# Optimizing a minibinder against OBP, variant by variant

Target, OBP from Obtectomera: MDGRICLLLVFLVGGSDAMTRAQLKNSAKMLKKNCMAKNSVTEDQIGNIEKGQFIEEKPVMCYIACIYQMMSIVKNNKLNYEASIKQVDMMYPNDLKESVKKSIENCKSVSDKYKDICEASYWTAKCIYEDNPKDFIFA

Starting binder, 72 residues: SKEAALRIIRRLIMLFVQVGKNLESLEEKKEFKKDARKYIEQELKKAGFSEEEIEEVLNEFDELMNKELLGQ

This is the structural model for those sequences.
């Protein structure tokens, strides 16, 4: 961490420092713009993934992979369990951290079935959604 | 509170640096920096920070993004 940014933002007293669900979703919209353009997908194709609409089309799968790549949970073109846990600890609301990490753990072997990162990402995200739809957040 | 907002904004800055580093081209990184800067400014305004405080945070954000994304 750059020392100047820490000094400016270091005045921290106790209190809530976790993102809310809304804050997490809104920040994720920044990733959405870039990944939609890169994968030539429309809002109709990907806008309801968080609600369980997993359209089984390659561009949609690659959109999901793009989101995971931008979140740094893809390492050496493979989904990385430890990186995904780190990302949840860093960004998720405190009340969601344990349930989301459990869903990731329950679904960590799904990617082993796929060489293609797009397919691996799609089926892993779908598994995580189905494991606990209530706590699933996606761009 | 302003303190809580600064903690959230720090997490957003960390996320945006991470995301920007994963972009492939310089043009994408520059456009992302512009969009991220606007988002951080809006969050600071919503939290009630003064124009001087906002400028100070945005200047440090710019320096960090230039260093980490643009090699400056």
């Amino acid at each position: 961490m750059d020392g100047r940014i820490c000094l400016l933002l270091v005045f921290l007293v106790g209190g809530s420092d976790a993102m809310t669900r809304a804050q997490l979703k809104n920040s994720a919209k920044m990733l959405k713009k870039n990944c939609m353009a890169k994968n030539s997908v429309t809002e109709d194709q990907i806008g309801n993934i968080e609600k369980g609409q997993f359209i089984e089309e390659k561009p949609v799968m690659c959109y999901i992979a793009c989101i995971y790549q931008m979140m740094s949970i893809v390492k050496n073109n493979k989904l990385n369990y430890e990186a995904s846990i780190k990302q949840v600890d860093m960004m998720y609301p405190n009340d969601l951290k344990e349930s989301v990490k459990k869903s990731i753990e329950n679904c960590k072997s799904v990617s082993d079935k796929y060489k293609d990162i797009c397919e691996a990402s799609y089926w892993t995200a779908k598994c995580i959604y189905e494991d606990n739809p209530k706590d699933f957040i996606f761009a | 509170s302003k303190e809580a907002a600064l903690r959230i904004i720090r997490r957003l800055i960390m996320l945006f640096v991470q995301v920007g580093k994963n972009l492939e081209s310089l043009e994408e990184k520059k456009e992302f920096k512009k969009d991220a800067r606007k988002y951080i400014e809006q969050e600071l305004k919503k939290a009630g920070f003064s124009e001087e405080e906002i400028e100070e945070v945005l200047n440090e954000f710019d320096e960090l993004m230039n260093k980490e994304l643009l090699g400056q």

Every structure and outcome below is computed, and none has been checked in the lab.

## 1. Glutamate 60 to valine

The binder bearing glutamate 60 to valine was predicted to stick to the target about as well as the parent, here the starting design, which stayed in place. Glu60 is on the binder's third helix, where it rested against the target's Leu8. Val60 had no lasting contact with the target, and the neighboring binder residue Glu63 lost its salt bridge with the target's Arg4. Since both contacts went at no predicted cost, this edge of the interface probably contributes little.

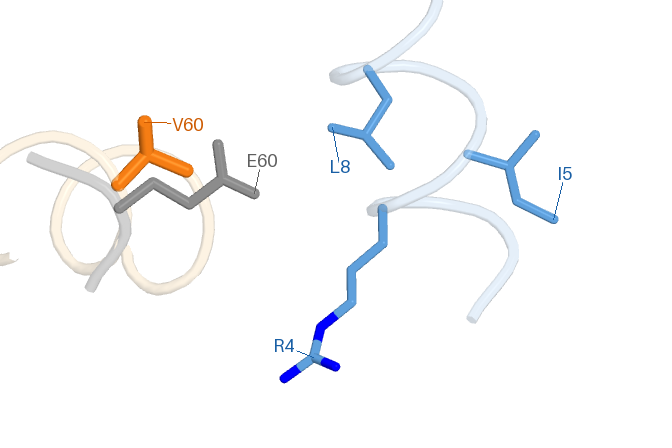
Close-up of glutamate 60 to valine, with the old side chain in gray, the new one in orange and the target's Arg4, Ile5 and Leu8 in blue. Only one of the repeated predictions is pictured each time, with dashes for its possible hydrogen bonds; the text goes by what most predictions agree on, which may be fewer bonds.

## 2. Aspartate 35 to alanine

With aspartate 35 to alanine, predicted binding came out weaker than for the parent, so the edit was dropped. Asp35 is on the binder's second helix. It lay against the target's Met30 and formed a salt bridge with the target's Lys33. The model of this variant was too uncertain to say what Ala35 touches. The likely reason for the drop is charge: alanine has none, so it cannot pair with a lysine.

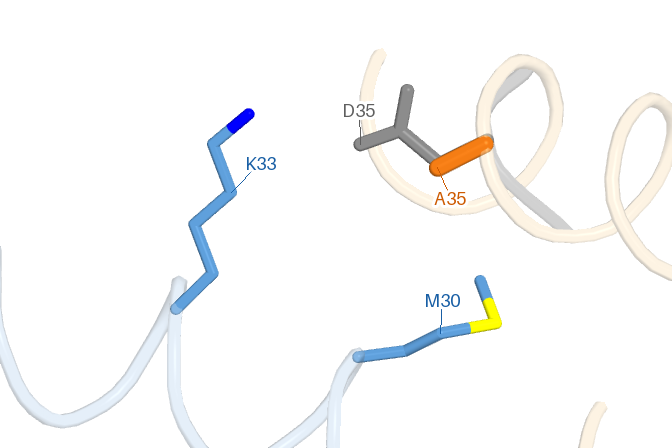
Close-up of aspartate 35 to alanine, with the target's Met30 and Lys33 drawn.

## 3. Valine 19 to alanine

Scored valine 19 to alanine. Predicted verdict: a large gain, and this variant became the new parent. Val19, on the binder's first helix, had been in contact with the target's Leu31 and Met70. Ala19 kept only Met70, but the whole binder shifted in the model. After the shift, the binder's Asn22 hydrogen-bonded to the target's Gln69 and lay against it, and the binder's Phe32 reached Leu31.

There were losses too. The binder's Gln18 gave up its contact with Ser72 and its hydrogen bond to Gln87, and Asn22 no longer bonded to the backbone of Met70. My inference is that a smaller side chain at 19 lets the binder settle into a better overall fit.

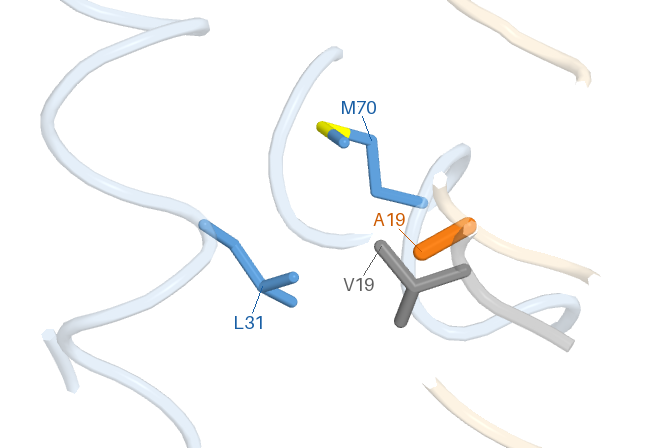
Close-up of valine 19 to alanine, with the target's Leu31 and Met70 drawn.

## 4. Arginine 7 to tyrosine and aspartate 35 to glutamate

The variant with arginine 7 to tyrosine and aspartate 35 to glutamate was predicted to engage the target far less strongly than the parent did, so the parent stood. Both positions had held salt bridges: Arg7, on the binder's first helix, with the target's Asp17, and Asp35 with the target's Lys33.

Tyr7 only grazed Asp17. Glu35 leaned on the target's Met30 and no longer showed the pairing with Lys33, although it carries the same charge as aspartate. Losing two salt bridges at once plausibly explains the drop, but this variant cannot say which edit mattered more.

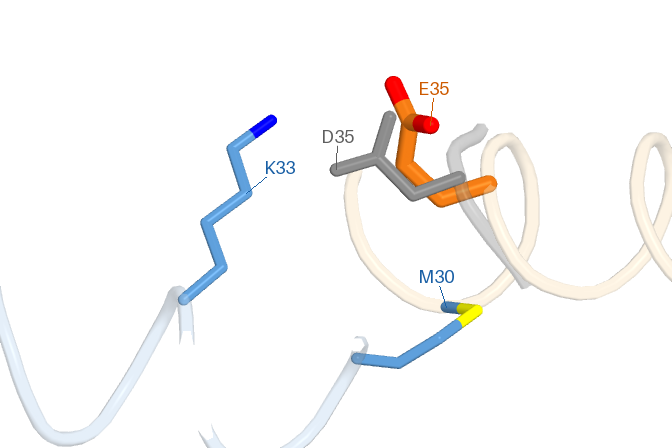
Close-up of aspartate 35 to glutamate, with the target's Met30 and Lys33 drawn.

## 5. Leucine 15 to phenylalanine

The leucine 15 to phenylalanine variant's predicted binding outperformed the parent's, by a plain margin, and the edit was carried forward. Position 15 is on the binder's first helix. Leu15 had rested against the target's Met91 alone. Phe15 touched Met91, Met71, Leu31 and Ser27, and the next binder residue, Phe16, also picked up Ser27. This part of the target is mostly greasy, so a larger aromatic side chain probably helps by covering more of it.

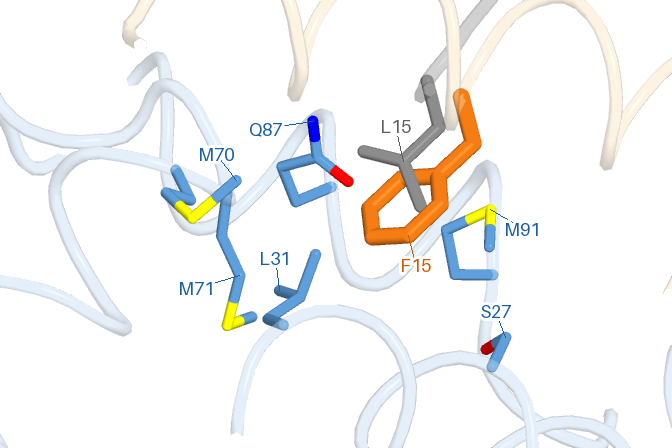
Close-up of leucine 15 to phenylalanine, with the target's Ser27, Leu31, Met70, Met71, Gln87 and Met91 drawn.

## 6. Leucine 12 to threonine

The binder bearing leucine 12 to threonine was predicted to stick to the target about as well as the parent, which was kept. Leu12, on the first helix, sat against the target's Met19, and Thr12 did the same.

Elsewhere, the binder's Asn22 gained a hydrogen bond to the backbone of Met70 but lost its packing against Gln69 and Met70, while the binder's Glu28 formed a salt bridge with the target's Lys38. With the Met19 contact preserved, a near-even result is unsurprising, and a fully greasy side chain does not seem essential here.

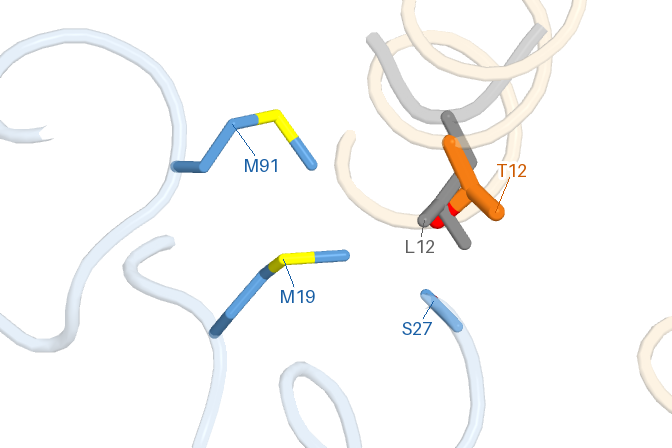
Close-up of leucine 12 to threonine, with the target's Met19, Ser27 and Met91 drawn.

## 7. Asparagine 22 to lysine and alanine 36 to tyrosine

With asparagine 22 to lysine and alanine 36 to tyrosine, predicted binding came out far weaker than for the parent, and neither edit was kept. Asn22, near the end of the first helix, had hydrogen-bonded to the backbone of the target's Gln69 and lain against Gln69 and Met70. Lys22 held on to Met70 only.

On the second helix, Ala36 had just brushed the target's Met30, whereas Tyr36 pressed fully against it. So one site lost contacts and the other gained one. The contacts alone do not show which edit did the damage.

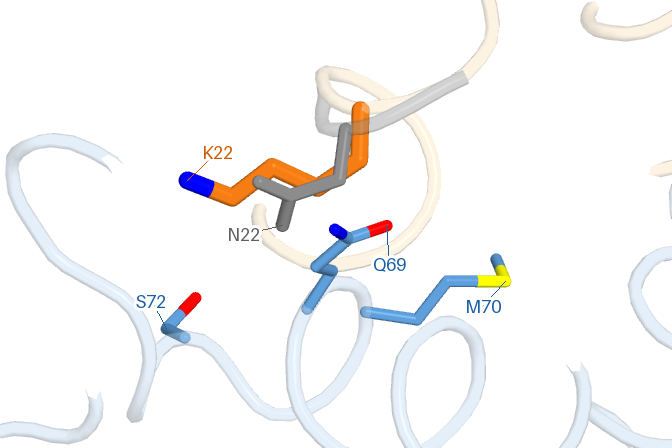
Close-up of asparagine 22 to lysine, with the target's Gln69, Met70 and Ser72 drawn.

## 8. Alanine 19 to valine

Scored alanine 19 to valine, which restores the starting residue. Predicted verdict: a large loss, and the parent kept its alanine. Val19 touched both Leu31 and Met70 on the target, where Ala19 had touched only Met70. The binder's Gln18 also regained Ser72 and its hydrogen bond to Gln87, and Asn22 bonded to the backbone of Met70 again.

Against that, the binder lost contacts from Asn22 to Gln69, from Leu23 to Asn34 and from Phe32 to Leu31. More contact at position 19 itself came with a worse prediction, which again suggests that the extra bulk costs fit elsewhere.

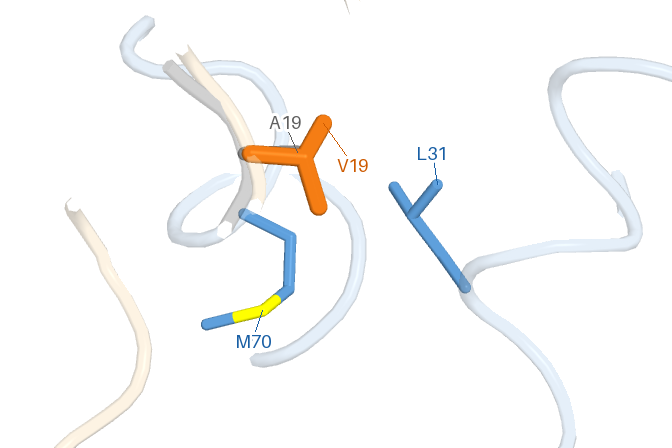
Close-up of alanine 19 to valine, with the target's Leu31 and Met70 drawn.

## 9. Glutamate 24 to histidine

The glutamate 24 to histidine variant was predicted to engage the target about as strongly as the parent did, and the parent stayed. Glu24 is in the loop after the binder's first helix, where it made a salt bridge with the target's Lys38. His24 made only passing contact with that lysine. Giving up the charge pair at no clear predicted cost suggests that this salt bridge adds little.

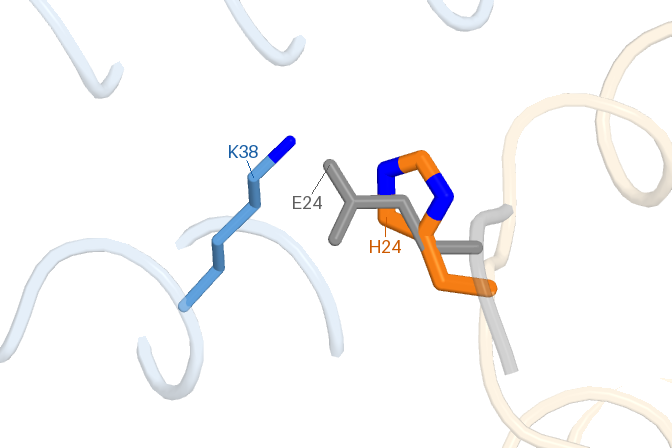
Close-up of glutamate 24 to histidine, with the target's Lys38 drawn.

## 10. Alanine 36 to glutamate

The alanine 36 to glutamate variant's predicted binding underperformed the parent's, so alanine stayed. Ala36 only skimmed the target's Met30, and Glu36 did no more than that. The listed contacts therefore do not explain the drop. One possibility is size: glutamate is much larger than alanine, and this spot may have little room.

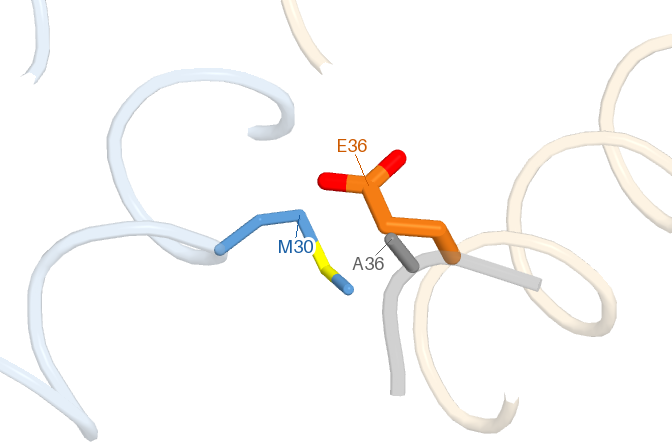
Close-up of alanine 36 to glutamate, with the target's Met30 drawn.

## 11. Leucine 12 to phenylalanine and glutamate 43 to lysine

The binder bearing leucine 12 to phenylalanine and glutamate 43 to lysine was predicted to stick to the target far worse than the parent, which was retained. Phe12 touched more of the target than Leu12 had, adding Gln23 and Ser27 to Met19. On the second helix, Glu43 had lightly met Gln23, and Lys43 lightly met Asn26 instead.

The binder's Arg11 moved against Met19 but lost its hydrogen bond to the backbone of Met90, and Leu23 lost Asn34. The bulk of phenylalanine may have disturbed its neighbors, but the two edits were not separated.

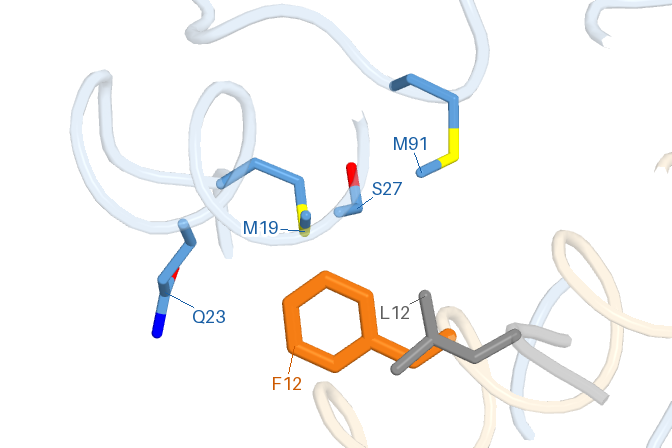
Close-up of leucine 12 to phenylalanine, with the target's Met19, Gln23, Ser27 and Met91 drawn.

## 12. Phenylalanine 15 to valine

With phenylalanine 15 to valine, predicted binding came out far weaker than for the parent, and phenylalanine was kept. Phe15 had covered the target's Ser27, Leu31, Met71 and Met91. Val15 reached only Met90 and Met91. A new salt bridge between the binder's Glu28 and the target's Lys38 did not make up for it. Valine is greasy too, so the likely shortfall is size.

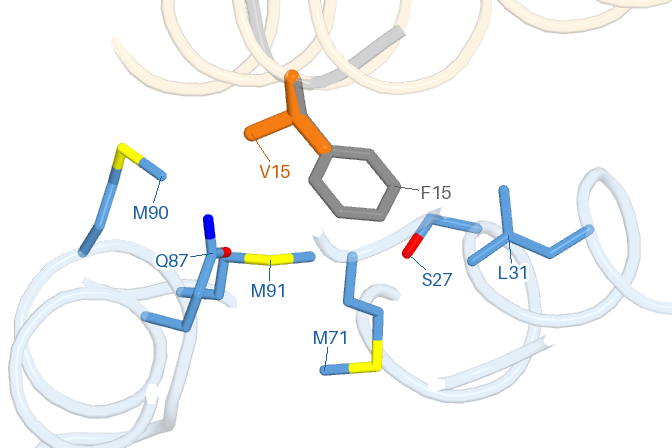
Close-up of phenylalanine 15 to valine, with the target's Ser27, Leu31, Met71, Gln87, Met90 and Met91 drawn.

## 13. Glutamate 28 to lysine

Scored glutamate 28 to lysine. Predicted verdict: neutral, with no change of parent. Glu28, on the binder's second helix, had only a glancing contact with the target's Asn34, and Lys28 had none that lasted. With so little contact to lose, even a reversal of charge apparently matters little here.

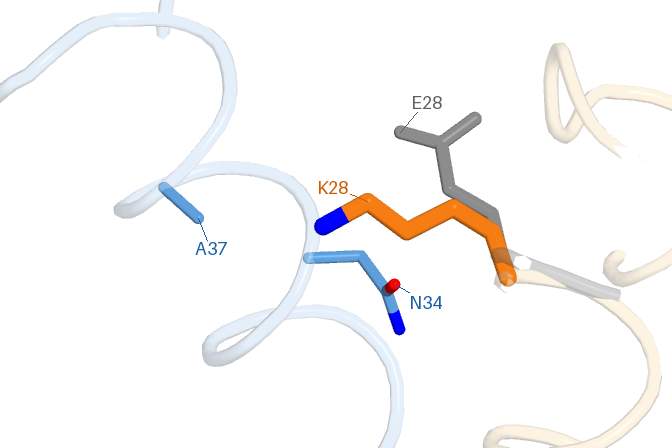
Close-up of glutamate 28 to lysine, with the target's Asn34 and Ala37 drawn.

## 14. Glutamate 28 to lysine and phenylalanine 32 to asparagine

The variant with glutamate 28 to lysine and phenylalanine 32 to asparagine was predicted to engage the target far less strongly than the parent did, and it was set aside. Phe32, on the second helix, had lain against the target's Leu31 and Met70. Asn32 held no lasting contact, and the binder shifted. Its Ile8 came away from Asp17 and its Ala19 from Met70.

Lys28 had been neutral alone on this same parent, so the loss most likely traces to position 32. A small polar side chain is a poor substitute for an aromatic one against leucine and methionine.

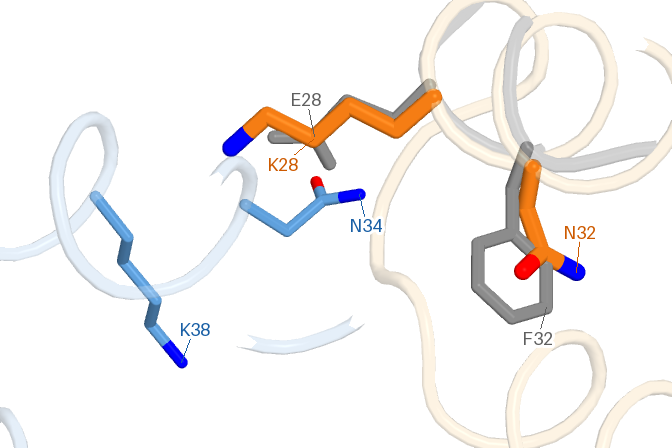
Close-up of phenylalanine 32 to asparagine and glutamate 28 to lysine, with the old binder laid onto the new pose and the target's Asn34 and Lys38 drawn.

## 15. Leucine 23 to alanine and glutamate 31 to arginine

The predicted binding of the variant with leucine 23 to alanine and glutamate 31 to arginine underperformed the parent's, and the parent remained. Leu23, in the loop after the first helix, had rested against the target's Asn34 and Met70. Ala23 kept just a trace of contact with Met70.

Glu31, on the second helix, had formed a salt bridge with the target's Lys33. Arg31 made no steady contact, as expected when two positive charges face each other. Either loss could account for the result, and the edits were not tried apart.

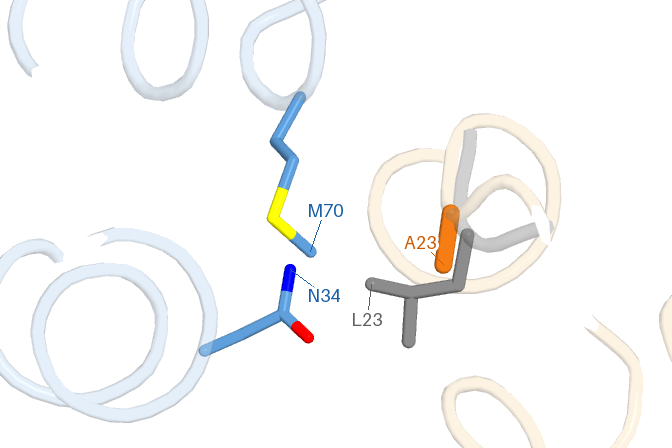
Close-up of leucine 23 to alanine, with the target's Asn34 and Met70 drawn.

## 16. Asparagine 22 to lysine and alanine 36 to serine

The binder bearing asparagine 22 to lysine and alanine 36 to serine was predicted to stick to the target better than the parent, and it became the new parent. Lys22 kept Met70 but gave up the contacts with Gln69, including the hydrogen bond to its backbone. Ser36 brushed Met30 much as Ala36 had, and the binder's Arg11 gained contact with Met19.

These contacts do not clearly explain the gain. The comparison with trial 7 is useful, though: on the same parent, Lys22 did far worse with Tyr36. Serine therefore looks much better than tyrosine at 36, probably because it is small. The effect of Lys22 alone remains unknown.

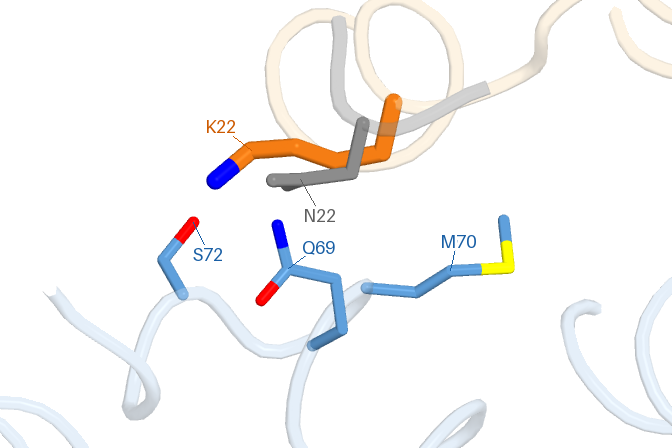
Close-up of asparagine 22 to lysine, with the target's Gln69, Met70 and Ser72 drawn.

## 17. Arginine 11 to asparagine

With arginine 11 to asparagine, predicted binding came out weaker than for the parent, so arginine was kept. Arg11, on the first helix, hydrogen-bonded to the backbone of the target's Asp17 and Met90 and lay along Met19, Met90 and Met91. Asn11 had only slight contact with Ser16, Asp17, Met90 and Met91. A new hydrogen bond from the binder's Glu60 to the backbone of Ile5 did not compensate. Asparagine is probably too short to do arginine's job here.

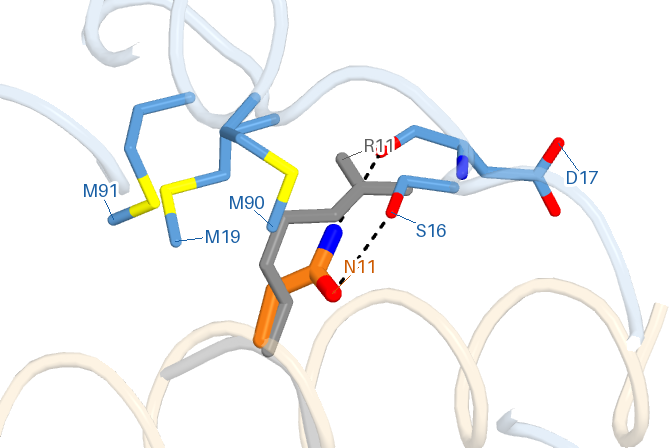
Close-up of arginine 11 to asparagine, with the old binder laid onto the new pose and the target's Ser16, Asp17, Met19, Met90 and Met91 drawn.

## The overall best

The best design is the parent left standing after trial 17. It carries valine 19 to alanine, leucine 15 to phenylalanine, asparagine 22 to lysine and alanine 36 to serine, and it is predicted to bind far better than the starting design.

Final binder: SKEAALRIIRRLIMFFVQAGKKLESLEEKKEFKKDSRKYIEQELKKAGFSEEEIEEVLNEFDELMNKELLGQ

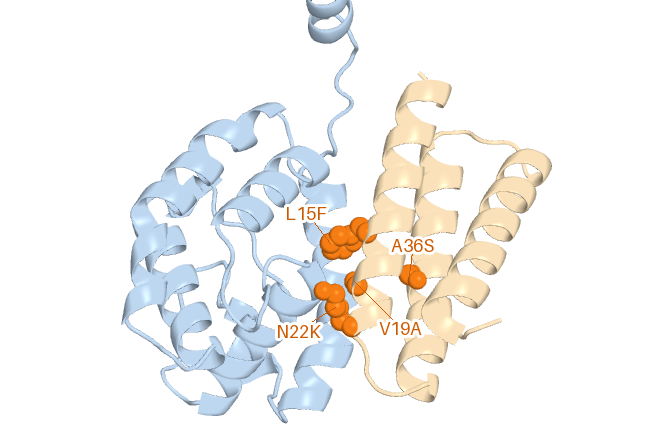
The whole final complex, with the target in pale blue, the binder in pale orange and the side chains that differ from the start shown as orange spheres.

## What this target wants from a binder

The predictions favor a greasy, well-fitted core. Position 15 wants a large aromatic: phenylalanine beat leucine, and valine fell far behind phenylalanine. Position 32 also appears to need its phenylalanine, against the target's Leu31 and Met70. Position 19 wants alanine, since valine was much worse in both directions of testing despite touching more of the target.

Around that core, the predictions favor keeping Arg11, which is long enough to reach the backbone of Asp17 and Met90. They also favor an acid at position 35 to face Lys33. Aspartate is the safer choice, since glutamate was tried only alongside the loss of Arg7. Arg7 opposite Asp17, Glu31 opposite Lys33, and Leu23 against Asn34 and Met70 are sensible to keep, but each was changed only together with another edit.

Position 36 favors a small residue. Glutamate was worse than alanine, and tyrosine did far worse than serine when each was paired with Lys22. At position 12, threonine served about as well as leucine, while phenylalanine did badly in company with Lys43, so added bulk there is a risk.

Positions 24, 28 and 60 tolerated the single changes tried, which makes them reasonable places to adjust other properties. The main things to avoid are bulk at 19 and probably 36, shrinking Phe15, a small polar residue at 32, and judging an edit by its number of contacts alone.